# Mutational analysis of a nanobody designed against a Pleionea thioredoxin

The target was a thiol-disulfide isomerase/thioredoxin from Pleionea, possibly a single domain of the full protein.

Target sequence: MCLIFFAFLSIQGCDRTVDDSQFYLLNGEQKRLSDYSDGWLLINFWAEWCKPCLEEVPELNEVYHAEAELGASLLAFSYDPVDNEQLAAAKDKFNIQYPIVATDPSPVVPFKRPAKLPAMLFISPQGEVFGPLYGKQDIHTIRKAIKQIKQTE

The site consisted mostly of loops, with a few helical residues, and the binder was a 120-residue nanobody (VHH).

Starting binder sequence: QVQLQESGGGSVQAGGSLRLSCVASGSTSGIEATDWYRQAPGKQRELVAGITSGGRTFYGDFVKGRFTISRDNAKNTVYLQMDSLKPEDTAVYYCAAWKQVNDDGSDQYWGHGTQVTVSS

Backbone model:
């Protein structure tokens, strides 16, 4: 249901556009959120000092390897402004197999740092942002979350 | 439940130094990281510096080597040494701490802030 809008300014471009986004993966690829519109996009917030964040890595690696089955892509966003060299070292040290978004250049994204970690945002194929879902996640909890979001449509 | 209390703010002339303290009390076991943020009037809160339980430090870009974060575990205290202060460093400085609250997650706790004023 659209909100009743009393401003006499005309139409916004409809929908929850994410096309103003811009970020790089650690491998150097430039991306936008709209590059992921063929499925769901899962945004995982983490930090190297966050013990529960590190404990979920094996489960998130399994999510990454099952992306086609899930219809989803997984990306990690560092909570801390750790430089790219330090992020790459942490990716290797903790065996993080899914892509990590670079911190330099700073990502341009429509979401903010969470107040709890780990946290996961769910971005629909239409670019709508849901969540965050807090706590450790695995393939079962992620499937359940996507199903629940779809049922509210 | 963690309580954080900042101190050491005040007024100083440009080029001067201040040392801020953040004392943690209450349930302090499980603190994973402690950060300093600042907020100037009409601006958004921004990260100044952070220190992890393992001693790794990081700084906001505007710091440019002028500030140093450190920790004294015996006192449950995190310090921010601020040198070469500029008028644009004028802000309320907040301490924040991350604490693991269960096997599943960590939460962020905030202090009340301390005023830093740098005059030209």
């Amino acid at each position: 249901m659209c909100l009743i809008f009393f401003a006499f300014l005309s139409i916004q471009g409809c929908d929850r556009t994410v096309d103003d986004s811009q970020f790089y993966l650690l491998n150097g690829e430039q991306k936008r959120l709209s590059d992921y519109s063929d499925g769901w996009l899962l945004i995982n917030f983490w930090a190297e000092w966050c013990k529960p964040c590190l404990e979920e890595v094996p489960e998130l690696n399994e999510v990454y390897h099952a992306e086609a089955e899930l219809g989803a892509s997984l990306l990690a966003f560092s909570y801390d402004p750790v430089d790219n060299e330090q992020l790459a070292a942490a990716k290797d040290k903790f065996n993080i197999q899914y892509p990590i978004v670079a911190t330099d250049p700073s990502p341009v994204v429509p979401f903010k740092r969470p107040a709890k970690l780990p946290a996961m945002l769910f971005i629909s194929p239409q670019g709508e942002v849901f969540g965050p879902l807090y706590g450790k996640q695995d393939i079962h909890t992620i499937r359940k979350a996507i199903k629940q979001i779809k049922q509210t449509e | 439940q963690v309580q954080l209390q900042e101190s050491g703010g005040g007024s100083v002339q440009a080029g001067g130094s201040l040392r801020l303290s953040c004392v943690a009390s209450g349930s302090t076991s499980g603190i994973e990281a402690t950060d300093w943020y600042r907020q100037a009037p009409g601006k958004q809160r921004e990260l100044v510096a952070g220190i992890t339980s393992g001693g790794r430090t990081f700084y906001g870009d505007f710091v440019k080597g002028r500030f140093t974060i450190s920790r004294d575990n015996a006192k449950n205290t995190v310090y921010l040494q601020m040198d070469s202060l500029k008028p644009e460093d004028t802000a309320v400085y907040y301490c924040a701490a991350w604490k693991q609250v269960n096997d599943d997650g960590s939460d962020q706790y905030w202090g009340h802030g301390t005023q830093v004023t740098v005059s030209s």

Residues were numbered sequentially along each chain, not by an antibody scheme. The site included target residues E48 to P52, Y79 to P81, K112 to P118 and Y134 to K136. All structures and effects on binding were computed, and none was measured.

## 1. Q to V at position 108

Modeling suggested that, upon mutation of Q to V at position 108, the binder lost much of its affinity. In the starting design, which served as the first template, this CDR3 glutamine hydrogen-bonded to target Y79 and paired its backbone with that of target A115. Valine has no polar side-chain group to offer Y79, but the variant could not be placed reliably, so the cause remained uncertain.

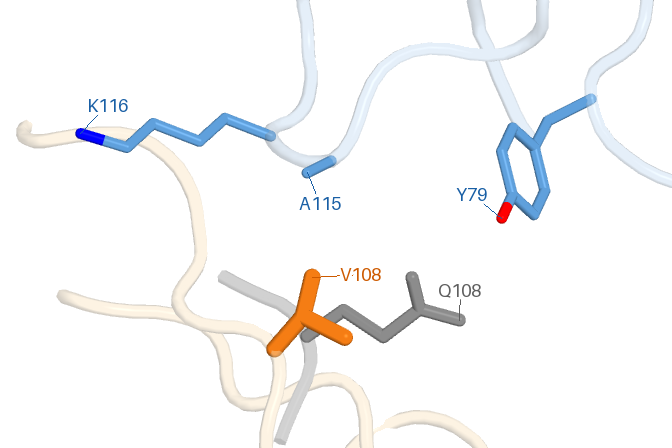
Q (gray) to V (orange) at position 108, overlaid on the template's pose, with target Y79, A115 and K116 in blue. Dashes in these pictures mark polar contacts in a single prediction; the text counts only contacts that most of the models share.

## 2. F to K at position 58

With F changed to K at position 58, the binder was predicted to bind far worse. The CDR2 phenylalanine had rested against target D80 and P81. Although lysine could in principle pair with D80, no dependable binding geometry emerged to show what it did.

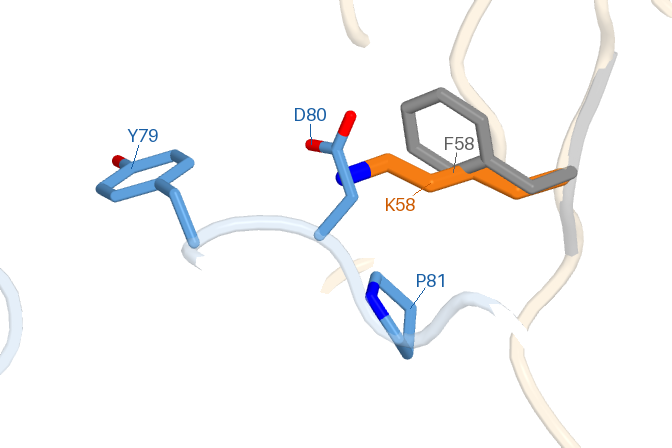
F to K at position 58, overlaid on the template's pose beside target Y79, D80 and P81.

## 3. D to E at position 104

Computationally, the binder carrying D to E at position 104 bound comparably to the template. This CDR3 residue kept its hydrogen bonds to the backbone of target K136, while its packing shifted from target G135 to K136. The longer acid apparently did the same job, and aspartate was retained.

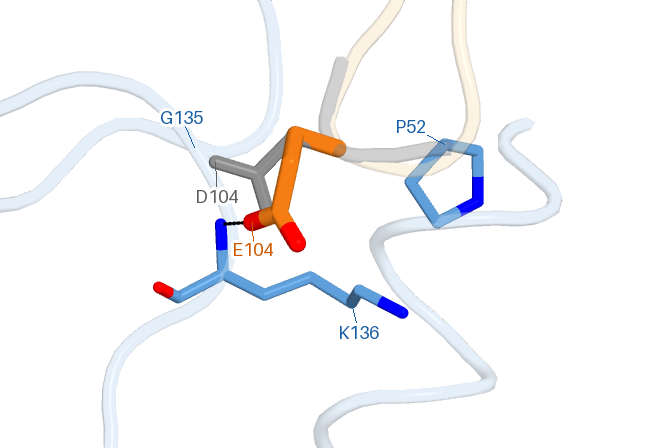
D to E at position 104, with target P52, G135 and K136.

## 4. Positions 56, 104, 106 and 107

The combination of R to L at position 56, D to K at 104, S to T at 106 and D to F at 107 amounted to a large predicted setback. In the template, R56 of CDR2 formed a salt bridge with target E48, and the three CDR3 residues contacted target K136, L117 and K116, respectively.

Removing that bridge and two acids near target lysines plausibly spoiled the charge match. However, the modeled complex was unreliable, and no single mutation could be blamed.

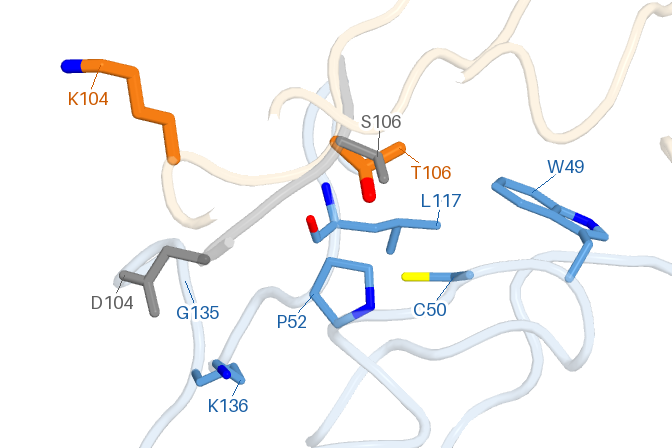
D to K at position 104 and S to T at 106, overlaid on the template's pose near target W49, P52, L117 and K136.

## 5. A to K at position 33

In the model, the variant with A to K at position 33 performed better than the template. The CDR1 alanine had only packed against target W49. Lysine preserved that contact and added a salt bridge to target D80, consistent with a hydrocarbon stem that can lie along a ring and a charged tip that can reach an acid. Binder F58 lost its packing against target P81, but this design became the template.

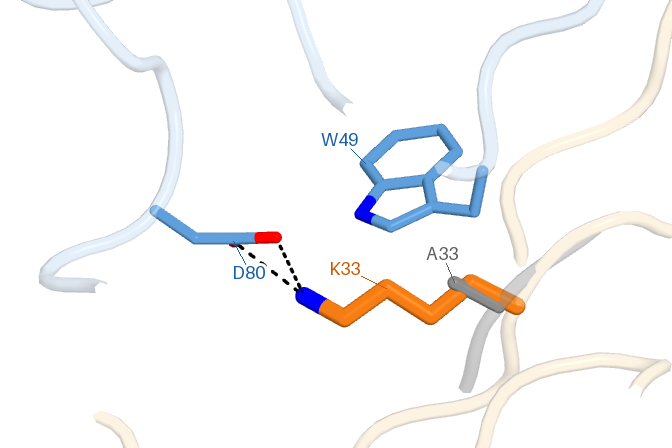
A to K at position 33, with target W49 and D80.

## 6. D to E at position 104, alongside K33

The expected effect of D to E at position 104 in the new template was neither stronger nor weaker binding. Glutamate again exchanged packing against target G135 for K136 and preserved the hydrogen bonds to the K136 backbone. Either acid seemed to fit, and the mutation was not carried forward.

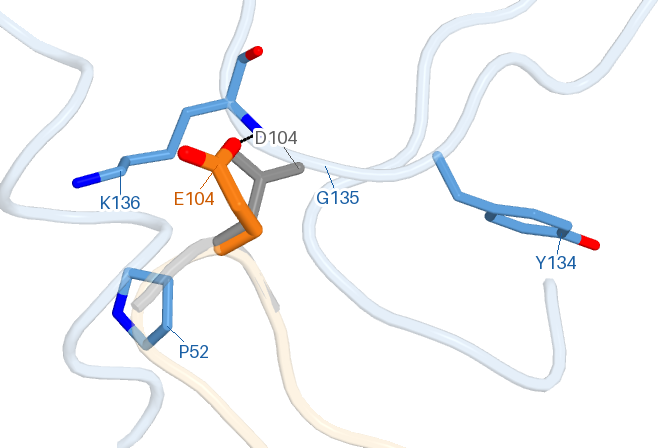
D to E at position 104, with target P52, Y134, G135 and K136.

## 7. D to L at position 103

Modeling indicated that D to L at position 103 cost the binder affinity. Both residues hydrogen-bonded to target K136 through the CDR3 backbone, so the contacts did not explain the loss. A longer-range attraction between the aspartate and that lysine may have contributed.

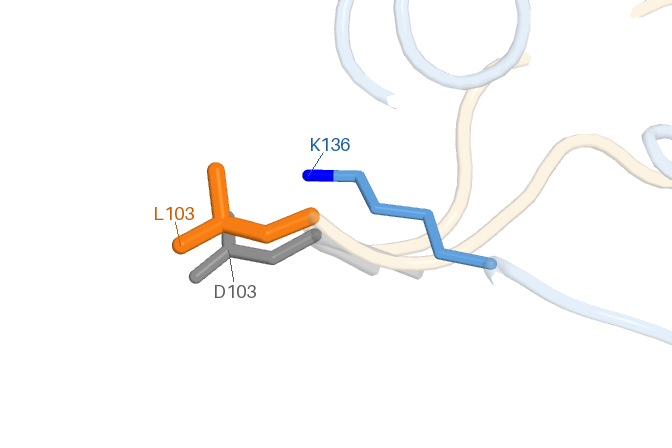
D to L at position 103, with target K136.

## 8. R to Y at position 56

Once R was changed to Y at position 56, the binder was expected to bind worse. Tyrosine gave up the CDR2 salt bridge to target E48 and instead lay against target Q86, forming a hydrogen bond with it. Binder K33 also gained packing against target D80. These new contacts apparently did not compensate for the lost charge pair.

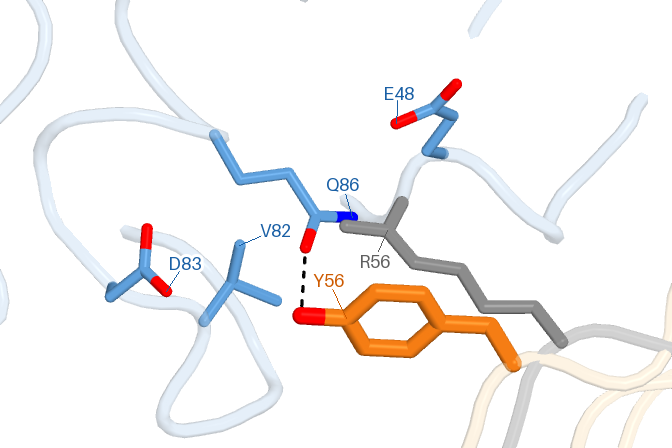
R to Y at position 56, with target E48, V82, D83 and Q86.

## 9. Positions 58, 101, 105 and 108

Computationally, the binder carrying F to S at position 58, V to E at 101, G to D at 105 and Q to R at 108 bound far less favorably than the template. Binder positions 58 and 105 only grazed the target before and after, and position 101 made no lasting contact.

R108 hydrogen-bonded to target Y79 and the P114 backbone but lost glutamine's packing and backbone pairing with target A115. The bond from binder D103 to target K136 also disappeared. Disturbed CDR3 anchoring was a plausible cause, although no mutation was isolated.

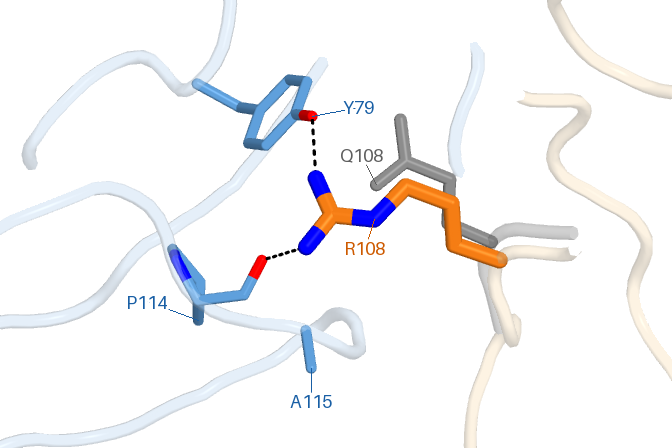
Q to R at position 108, with target Y79, P114 and A115.

## 10. E to L at position 32

The prediction for E to L at position 32 was a major setback. Leucine still lay against target W49 but could not reproduce the CDR1 glutamate's hydrogen bond to the target K51 backbone. Elsewhere, the binder gained contacts with target Y79, D80 and P81, while CDR3 lost packing against target P52 and backbone bonds to target K136. This pattern suggested that the binder had shifted toward one side of the site.

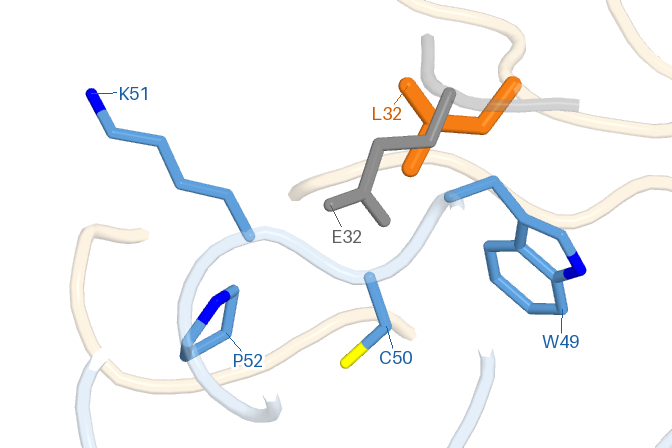
E to L at position 32, with target W49, C50, K51 and P52.

## 11. Q to G at position 108

The variant with Q to G at position 108 was predicted to perform far worse than the template. Packing and backbone pairing with target A115 dwindled to a glancing contact, and binder D35 came close to the similarly charged target D80. Glycine can form the same backbone bond, so its flexibility and missing side chain probably left this part of CDR3 poorly positioned.

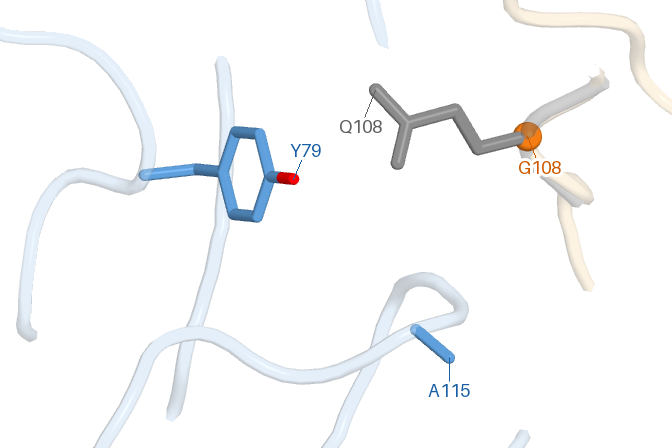
Q to G at position 108, with target Y79 and A115.

## 12. K to W at position 33

The computed effect of K to W at position 33 was much weaker binding. Tryptophan could not replace the lysine's salt bridge to target D80 and may have been too bulky beside target W49. Crowding remained a conjecture because the model found no convincing arrangement for the complex. The template kept K33.

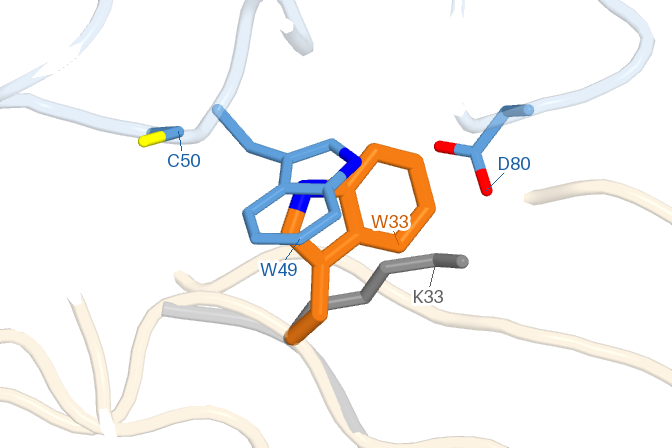
K to W at position 33, overlaid on the template's pose near target W49, C50 and D80.

## 13. S to L at position 106

Modeling suggested that the binder gained affinity upon mutation of S to L at position 106. The CDR3 serine had contributed only a backbone pairing with target L117. Leucine kept it and added packing against target W49, C50 and P52.

Covering this nonpolar patch apparently outweighed the loss of binder E32's contacts with target W49 and K51, and of binder D103's bond to target K136. The design, carrying K33 and L106, became the template.

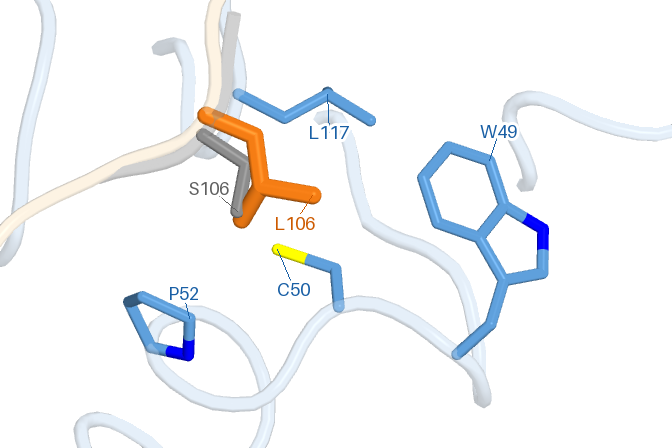
S to L at position 106, with target W49, C50, P52 and L117.

## 14. Positions 58, 98, 102 and 105

With F to N at position 58, W to L at 98, N to S at 102 and G to V at 105, the binder was predicted to bind better. N58 contacted target P81 as well as D80. In CDR3, L98 kept tryptophan's contacts with target W49 and Y79 but not those with A115 to L117. V105 gained packing against target K116, and position 102 still had no stable partner.

Binder E32 regained target W49, whereas Q100 lost target P52 and L106 lost target C50. Binder K33 and D35 also approached like charges, target R113 and D80 respectively. The gain could not be assigned to one mutation, and all four entered the template.

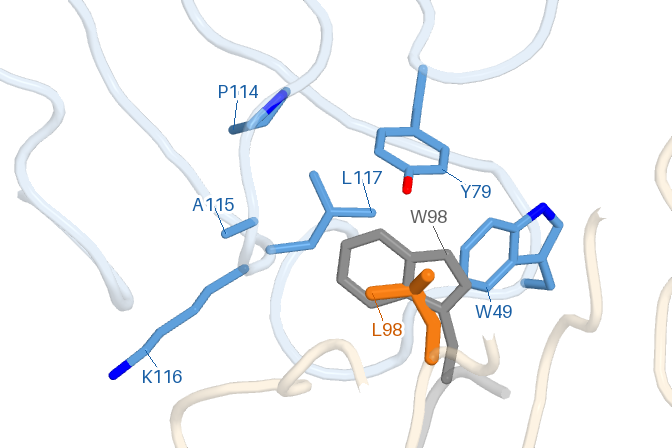
W to L at position 98, with target W49, Y79 and P114 to L117.

## 15. Positions 32, 58, 105 and 108

Computationally, the binder carrying E to N at position 32, N to D at 58, V to I at 105 and Q to I at 108 bound less favorably than the template. All four positions kept their packing partners, and binder L106 regained target C50. However, D58 placed a negative charge beside target D80, and I108 lost the hydrogen bond to target Y79 despite retaining the backbone pairing with target A115. Either could have contributed, and the template was left unchanged.

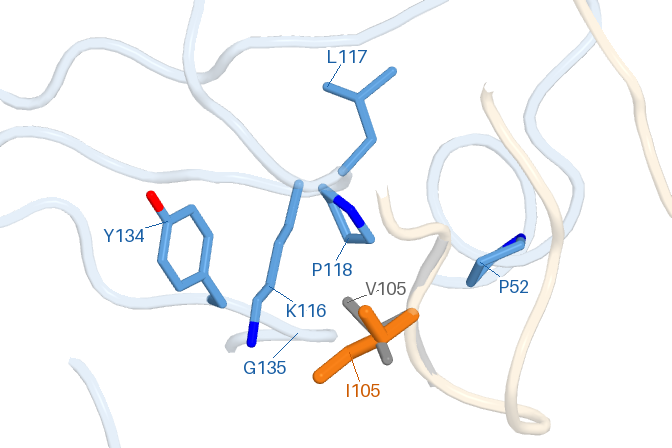
V to I at position 105, with target P52, K116 to P118, Y134 and G135.

## The best design and what the target favored

Design 14 was the best overall, with a confidently modeled interface and far better predicted binding than the start. It carried the new residues K33, N58, L98, S102, V105 and L106.

Final binder sequence: QVQLQESGGGSVQAGGSLRLSCVASGSTSGIEKTDWYRQAPGKQRELVAGITSGGRTNYGDFVKGRFTISRDNAKNTVYLQMDSLKPEDTAVYYCAALKQVSDDVLDQYWGHGTQVTVSS

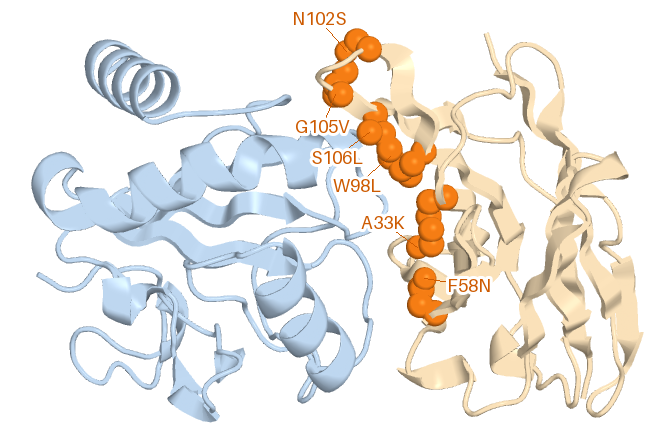
The final complex, with the target in pale blue, the binder in pale orange and side chains that differ from the start as orange spheres.

The predictions favored a binder that surrounded target W49 with nonpolar packing and matched the charges nearby. The clearest gains came from lysine at binder position 33, spanning target W49 and D80, and leucine at 106, covering target W49 and P52. They also favored keeping glutamate at 32, arginine at 56 opposite target E48, aspartate at 103, and glutamine at 108 against target Y79 and A115. Binder position 104 accepted either acid beside target K136. Positions 58 and 98 did not require aromatic rings, at least when changed together with 102 and 105.

The predictions disfavored valine or glycine at binder position 108, tryptophan at 33, lysine at 58, tyrosine at 56, and leucine at 32 or 103. An acid at 58 was suspect but was never tested alone. As a single mutation, a hydrophobic side chain helped where it reached a nonpolar patch and preserved the backbone pairing, but hurt predicted binding wherever it replaced a charged interface residue.